# Designing a minibinder for a DUF2288 protein

The target is a DUF2288 domain-containing protein from Gammaproteobacteria. Its binding site draws on helices, strands and loops, and combines hydrophobic side chains with several charged ones.

Target sequence: MSDEPVELNAAELRQKLNLETGQLPWSELQRHFARGVVVVADSQLDLIEVAAAFAEDDKTRIEQWIQHKQLARANDEHALNWSEQQPDFWSVVVAPWVIVQEITRH

Starting minibinder, 82 residues: PSLKERIKYLAKKYRDSFLLGGYFLYLFYIVKEAEEGLTEEDIEATEEVLEKLKEKYGDDEEVMEVAEEMREFIEEYKAANQ

The predicted pose of the binder on its target:
Amino acid sequence: MSDEPVELNAAELRQKLNLETGQLPWSELQRHFARGVVVVADSQLDLIEVAAAFAEDDKTRIEQWIQHKQLARANDEHALNWSEQQPDFWSVVVAPWVIVQEITRH
Amino acid sequence: PSLKERIKYLAKKYRDSFLLGGYFLYLFYIVKEAEEGLTEEDIEATEEVLEKLKEKYGDDEEVMEVAEEMREFIEEYKAANQ
């Protein structure tokens, strides 16, 4: 079979993002917060679909999630609460963005 | 006005656009952080932002003027810090 194009198709992108999903504690997230690039995704959202929207620059989907309060840029109140609670996060990086969901406990 | 000041202006101008405003806030931070030193990760992420700006916002002259200046900044940084 011949070579594939260099760019990723939609399925390949999601596979890549899934493989790149990791865990971060707040202590490691702080430097990204300082850069203003931490994005908080509500637990209802599929983290990989959110990351794909950022990779694809899908302004419409991102703005809809923000309007419905399902997605937000992390702010000082988030940082204060996280400093107190020290949660862990699932995270996906789509440079420069670091997209996170708080890991729920039992 | 300086590159830093122009980036800050665009971050404020596009504050209601999550992505575009966010890109300029990030670039503002990078210009500040360069005084202390950028990681390879920082350089790579900056180059990805600049490519995204060209690809998706290439017809906005004001955006592209600043993006080109930022490109020059990062290239000079790389040459000086090999």

None of these binders has been made or assayed, so all structures and outcomes are computed predictions.

At the start, Phe18 and Leu19 in binder helix 2 lie against a hydrophobic patch around target Phe54, Ile62 and Trp97. Further along, binder Tyr23 and Tyr26 meet target Pro96, and binder Tyr29 reaches target Arg35. Helix 3 adds contacts with target Arg31, Arg35 and Asp57, among others. Each mutant is built from the best design so far, called the template, and compared with it.

## 1. What does L19W+D42E+V49F do to the starting design?

Predicted affinity is lower. In helix 2, Trp19 gains a hydrogen bond to target Glu63 but gives up leucine's contacts with target Asp57 and Lys59. In helix 3, Glu42 loses the salt bridge to target Arg35, while Phe49 still meets target Pro96. The binder shifts, and its Phe18 leaves target Ile62 and Trp97, which suggests that the larger side chains disturb its seating.

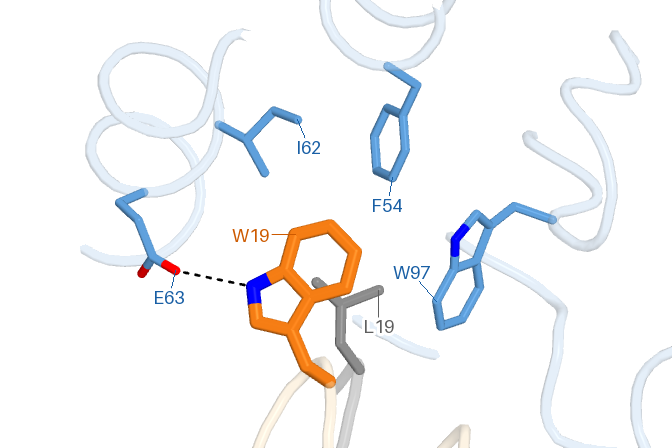
L19W near target Phe54, Ile62, Glu63 and Trp97, with the old binder laid onto the new pose, the old side chain gray, the new one orange and target residues blue. The close-ups each come from a single predicted structure, whose polar contacts are dashed; the text counts only contacts that most of the models share.

## 2. How does F18P+G22A+K56R fare?

It comes out far behind in the prediction, with no reliable placement on the target. Proline removes Phe18's ring from the hydrophobic patch and cannot donate a backbone hydrogen bond. Alanine adds bulk where binder Gly22 grazes target Arg73 and Trp97. Either may matter more than Arg56, which retains the positive charge that lay beside target Asp57.

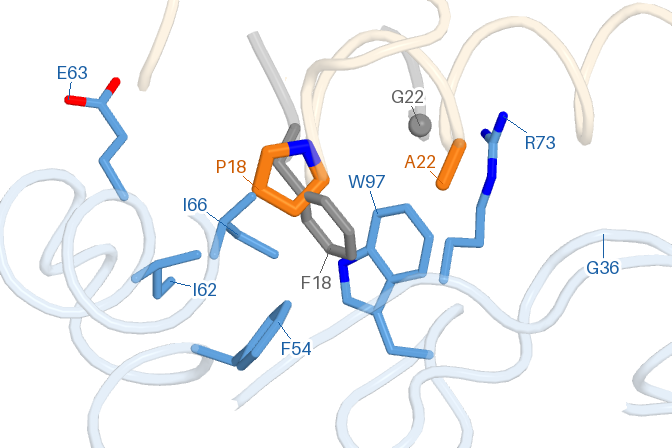
F18P+G22A, with target residues including Phe54, Arg73 and Trp97.

## 3. What happens when Y26F removes a hydroxyl?

The replacement is predicted to be beneficial, and this mutant becomes the template. The helix 2 ring still rests on target Val37 and Pro96 and now also touches target Arg35, which gains a salt bridge from binder Glu33. Valine and proline offer a nonpolar surface, so a ring without a polar tip plausibly suits them better.

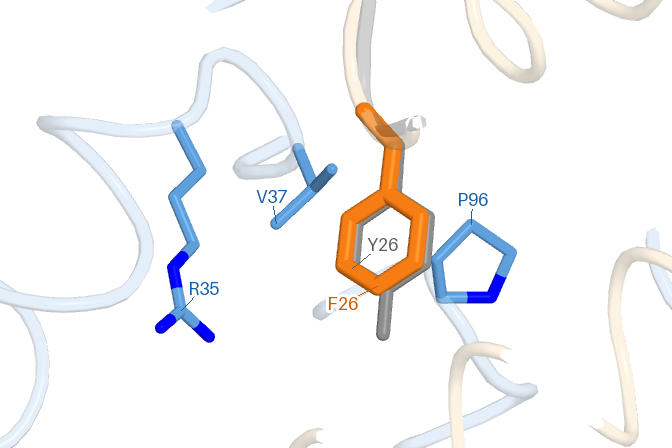
Y26F beside target Arg35, Val37 and Pro96.

## 4. Where does P1E+F18L+E65D stand against the template?

It underperforms in silico. Leu18 keeps contact with target Phe54, Ile66, Arg73 and Trp97 but no longer reaches Val39 or Ile62. Binder positions 1, at the chain's start, and 65, in helix 4, have no lasting target contact before or after. The likeliest explanation is that leucine covers the patch less fully than phenylalanine.

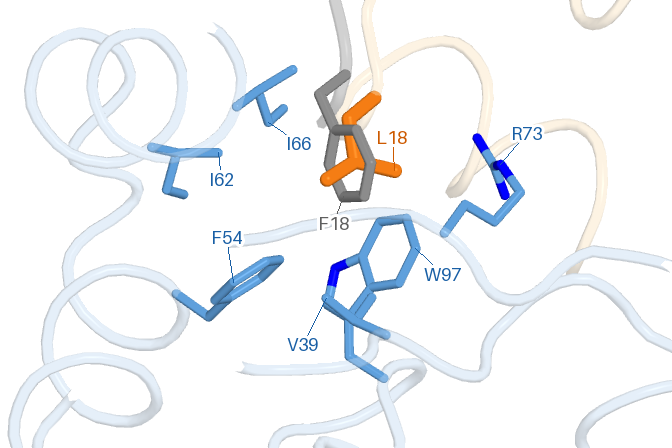
F18L among target Val39, Phe54, Ile62, Ile66, Arg73 and Trp97.

## 5. What follows from F26I+E33K+E48T?

Predicted affinity is much lower, and the binding mode becomes uncertain. Isoleucine replaces the flat ring over target Val37 and Pro96, while threonine shortens the helix 3 side chain beside target Ala95. Lys33 reverses the charge that paired with target Arg35, so repulsion may compound poorer packing.

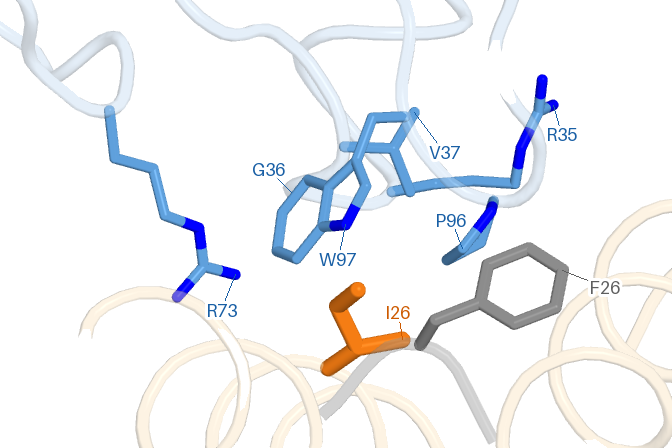
F26I, with target residues including Arg35, Val37 and Pro96.

## 6. What is the effect of F18M+L19K+D42E?

The combination is predicted to be strongly deleterious, and no dependable complex emerges. In the template, Phe18 and Leu19 both press against target Phe54, Ile62 and Trp97. A flexible methionine and a charged lysine probably match that oily surface poorly. Glu42 also lengthens an acid that paired with target Arg35.

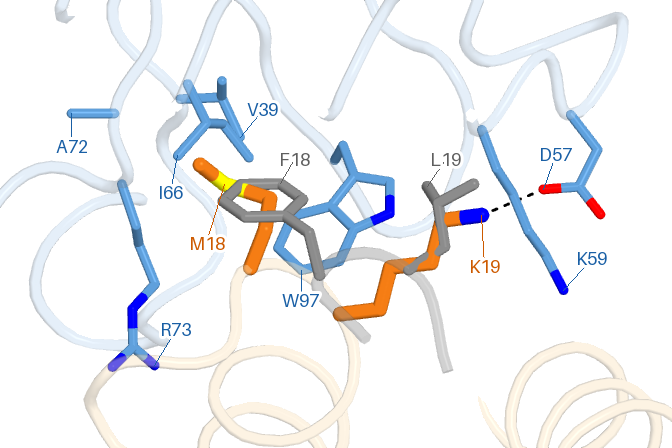
F18M+L19K, with target residues including Asp57, Lys59 and Trp97.

## 7. How does the binder respond to F18N+Y29V+E48A?

It falls far behind in the prediction, and its position on the target is unresolved. Small, polar asparagine replaces the ring in the hydrophobic patch. Val29 and Ala48 trim side chains that touched target Arg35 and Ala95, respectively. Lost packing is a reasonable explanation, though the three effects cannot be separated.

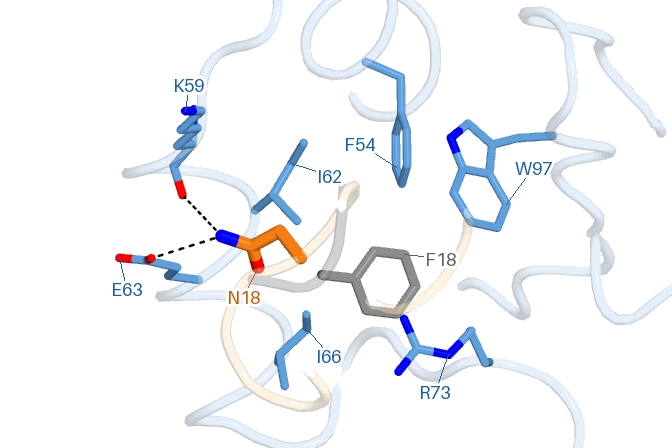
F18N, with target residues including Phe54, Ile66 and Trp97.

## 8. What comes of I43V+E48K+E51K in helix 3?

This mutant outperforms the template in silico, and all three replacements carry forward. Lys48 only brushes target Ala95, where glutamate sat more closely, and positions 43 and 51 remain without stable contacts. Elsewhere, binder Leu19 regains contact with target Lys59. These contacts explain little; the added positive charge may suit a site containing target Glu56 and Asp57.

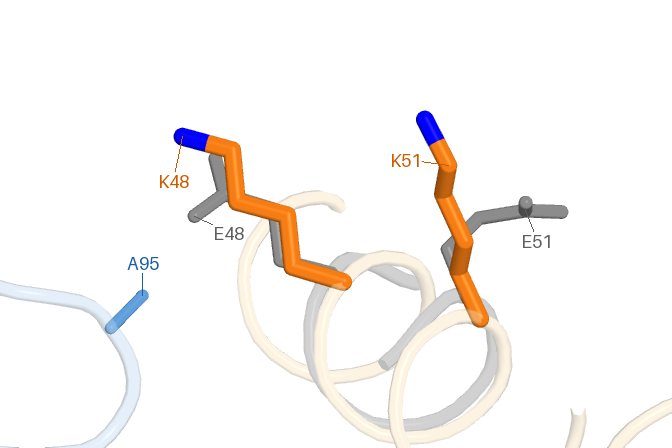
E48K+E51K, shown with target Ala95.

## 9. Does F18M+G22Q+K56Q help or hurt?

It is predicted to be very harmful, leaving no trustworthy bound arrangement. Methionine removes the aromatic ring from the patch, and glutamine may crowd target Arg73 and Trp97, which binder Gly22 only skims. Gln56 also takes away a positive charge next to target Asp57.

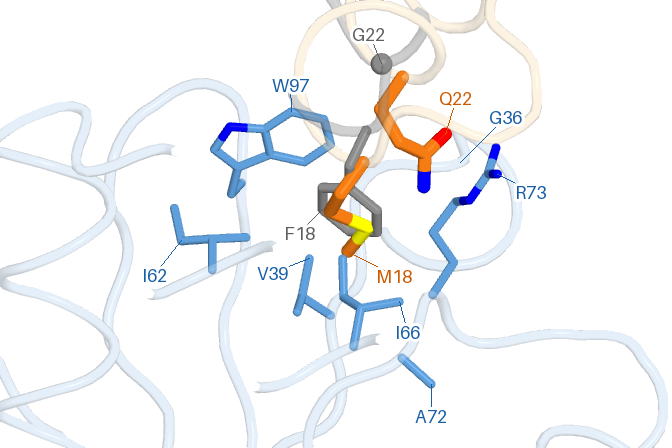
F18M+G22Q, with target residues including Val39, Arg73 and Trp97.

## 10. How does F18L+Y29Q+E33V compare?

Its predicted affinity is far lower. Leu18 again fails to reach target Val39. Further along helix 2, Gln29 and Val33 both touch target Arg35, but valine cannot form the salt bridge that glutamate made. Thinner hydrophobic coverage and a missing charge pair probably add up.

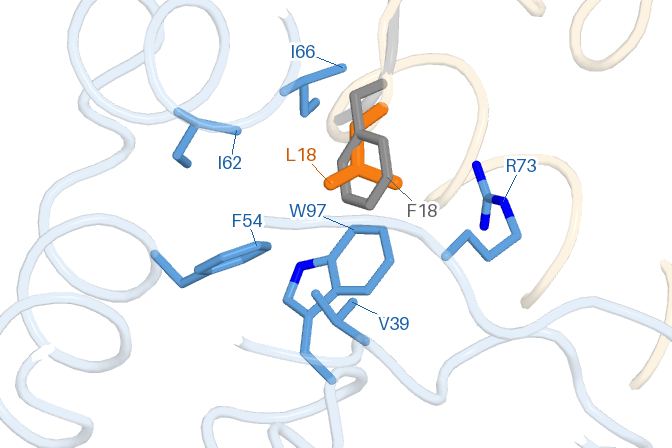
F18L, shown with target Val39, Phe54, Ile62, Ile66, Arg73 and Trp97.

## 11. What if F26Y+K48E+K51E restores three starting residues?

The mutant underperforms by a wide margin in silico. Tyr26 touches target Val37 and Pro96 just as phenylalanine does, Glu48 settles back against target Ala95, and Glu51 has no stable partner. The contacts do not account for the drop. Since only I43V now differs from the start, that replacement alone cannot supply the earlier gains.

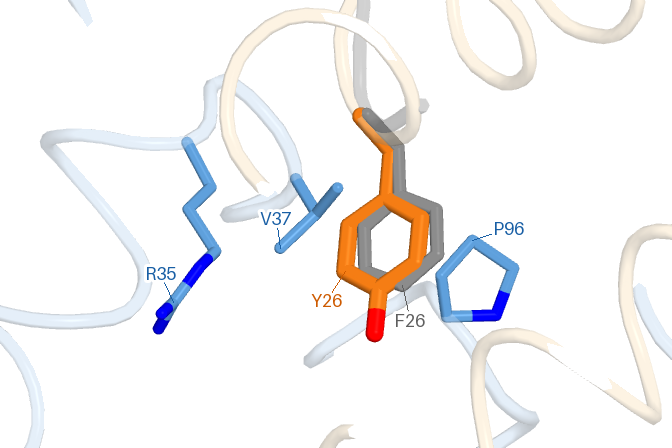
F26Y beside target Arg35, Val37 and Pro96.

## 12. Where does E33S+D42L+Y57Q lead?

It leads to much lower predicted affinity. Ser33 loses the salt bridge to target Arg35, and Leu42 merely leans on that arginine, whereas aspartate paired with both it and target Arg31. Gln57 gives up tyrosine's hydrogen bond and packing with target Lys59. Binder Tyr23 also loses its hydrogen bond to target Asp57, so the polar network appears weakened in several places.

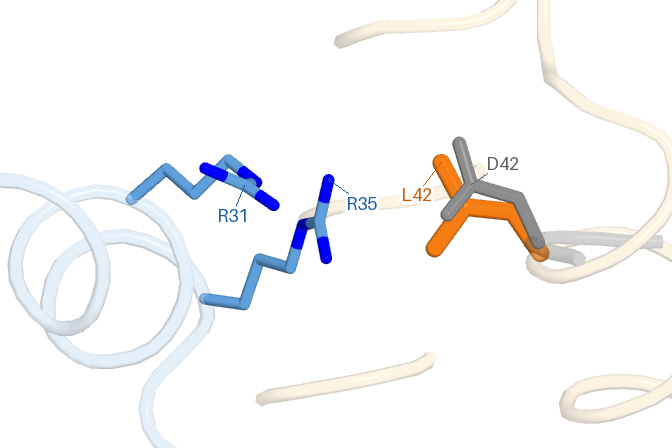
D42L with target Arg31 and Arg35.

## 13. What does Y29H do on its own?

It is predicted to be roughly neutral, so the template stays. Like tyrosine, this helix 2 histidine lies against target Arg35, and it adds a hydrogen bond to the backbone of target Ala34. A new hydrogen bond need not bring a net gain, perhaps because its partners must first give up bonds to water.

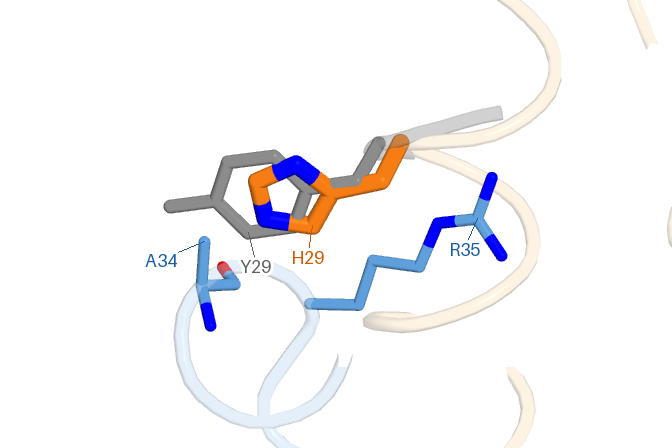
Y29H with target Ala34 and Arg35.

## 14. And what about P1Q+D16G+Y29H?

This mutant comes out ahead in the prediction and becomes the template. His29 keeps the contact with target Arg35, while binder loop positions 1 and 16 have no persistent target contact before or after. Because Y29H alone changes little, the loop replacements probably contribute, although no contact shows how. Glycine might ease the turn into helix 2.

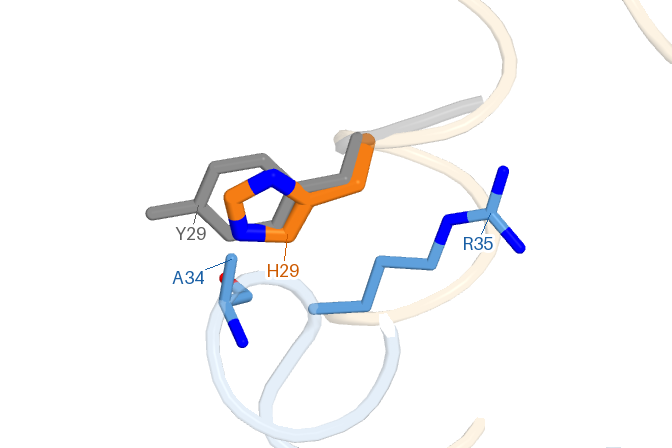
Y29H in this mutant, beside target Ala34 and Arg35.

## 15. What does L19H+G22Y+L25A do in helix 2?

Predicted affinity drops sharply, and the binder cannot be placed with confidence. Histidine brings polarity to Leu19's spot against target Phe54, Ile62 and Trp97. Tyrosine may be too large for the space beside target Arg73 and Trp97, and Ala25 shortens a side chain that lightly touched target Arg35, Gly36 and Arg73.

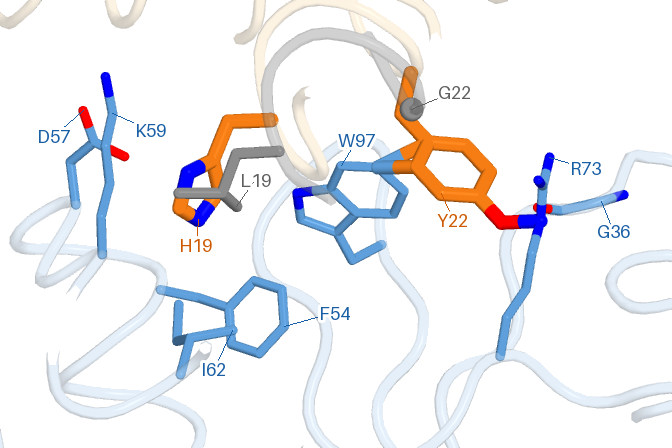
L19H+G22Y, with target residues including Phe54, Arg73 and Trp97.

## 16. How does L19Y+L25F+A45K turn out?

It underperforms badly in silico, yielding no convincing bound structure. All three side chains grow: one in the hydrophobic patch, one near target Gly36 and one, on helix 3, near target Ala95. Crowding is a plausible cause, consistent with the shift seen in the mutant carrying Trp19.

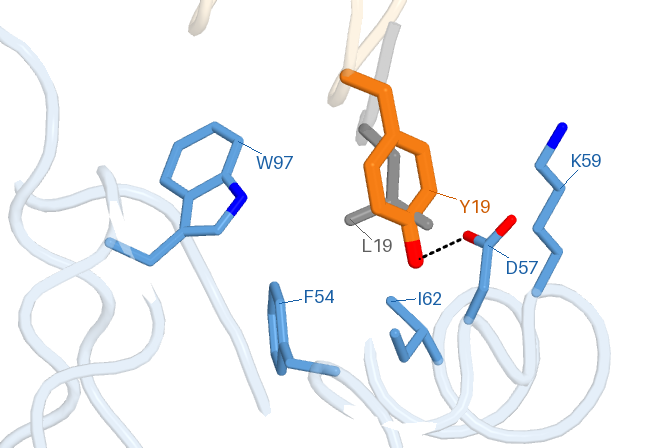
L19Y with target Phe54, Asp57, Lys59, Ile62 and Trp97.

## 17. What results from I30M+E33Q+D42L?

The set is predicted to be highly deleterious. Met30 in helix 2, like isoleucine, makes only glancing contact with target Arg35. Both salt bridges to that arginine disappear, as Gln33 disengages and Leu42 offers only packing. The result suggests that the arginine favors acidic partners over neutral ones of similar size.

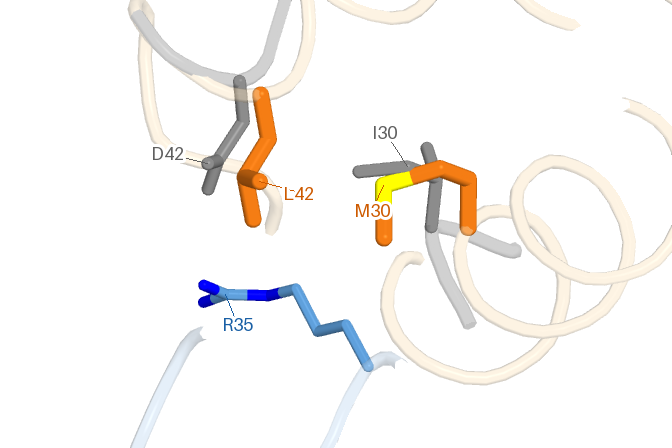
I30M+D42L around target Arg35.

## 18. Which way does F18Q+F26L+H29M move the design?

It ends up far behind in the prediction, without a well-defined binding mode. Helix 2 loses three rings, which lay on the hydrophobic patch, target Pro96 and target Arg35. Polar glutamine seems a particularly poor match for the patch, but any of the three replacements could contribute.

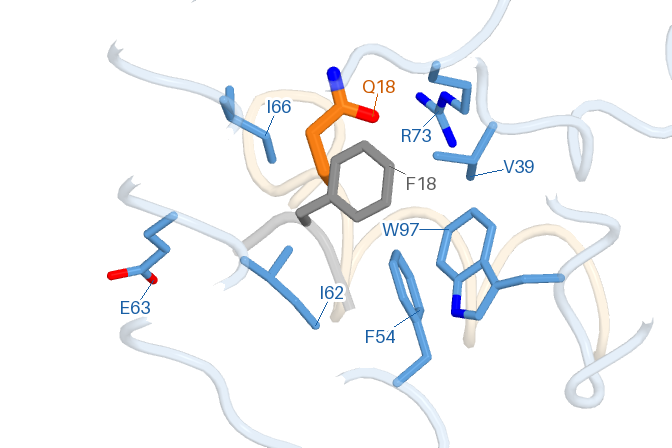
F18Q, with target residues including Val39, Phe54 and Trp97.

## 19. How does F18Y+E33I+K48T perform?

Predicted affinity is far lower. Tyr18 keeps phenylalanine's contacts, adds target Ile62 and hydrogen-bonds to the backbone of target Arg73, while Thr48 rests on target Ala95. However, Ile33 forfeits the salt bridge to target Arg35, and target Asp57 loses packing from binder Lys52 and a hydrogen bond from binder Tyr57. These losses may outweigh the gains, so tyrosine's own effect remains unclear.

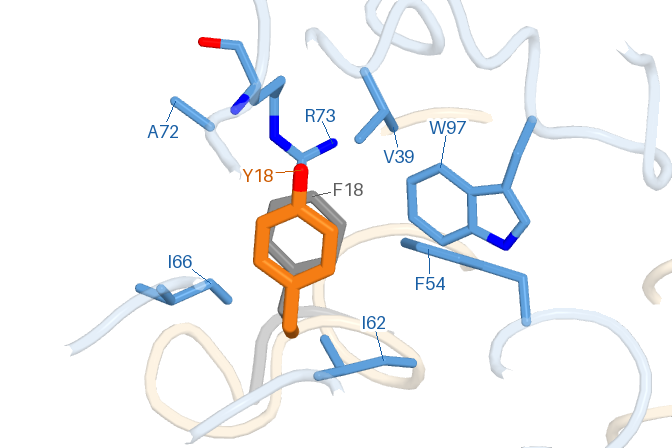
F18Y, with target residues including Phe54, Ile62, Arg73 and Trp97.

## What this target wants from a binder

The best design is mutant 14, which carries P1Q+D16G+Y26F+Y29H+I43V+E48K+E51K. It comes out far ahead of the start in the prediction, with a confidently modelled interface.

Final sequence: QSLKERIKYLAKKYRGSFLLGGYFLFLFHIVKEAEEGLTEEDVEATEKVLKKLKEKYGDDEEVMEVAEEMREFIEEYKAANQ

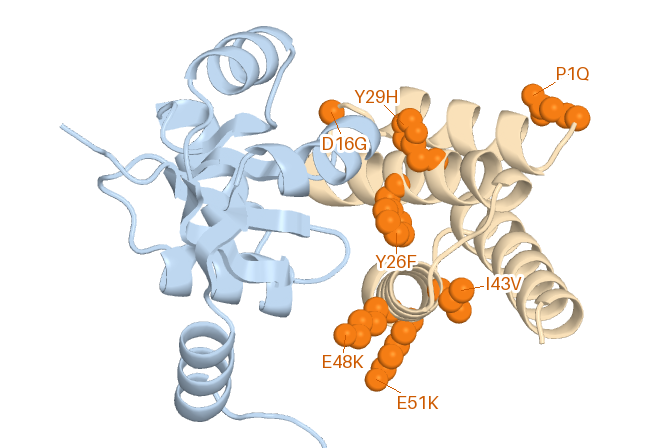
The final complex, with the target pale blue, the binder pale orange and side chains that differ from the start as orange spheres.

The predictions favor a hydrophobic face on helix 2. Binder Phe18 and Leu19 cover the patch around target Phe54 and Trp97, with tiny Gly22 close by on the helix. Binder Phe26 suits target Val37 and Pro96, and Y26F is the only replacement predicted to be helpful in isolation.

Around that face, they favor complementary polar groups. Binder Glu33 and Asp42 pair with target Arg35, against which either histidine or tyrosine serves at position 29. Target Asp57 takes hydrogen bonds from binder Tyr23 and Tyr57 and lies beside binder Lys52 and Lys56. Lysines at binder positions 48 and 51 and glycine at 16 accompany gains, though none is examined alone.

The predictions argue against nonaromatic residues at binder position 18, bulky or polar ones at 19, added bulk at 22 and removal of the acids facing target Arg35. These warnings come from combined replacements, so they are firmer as a pattern than for any single position.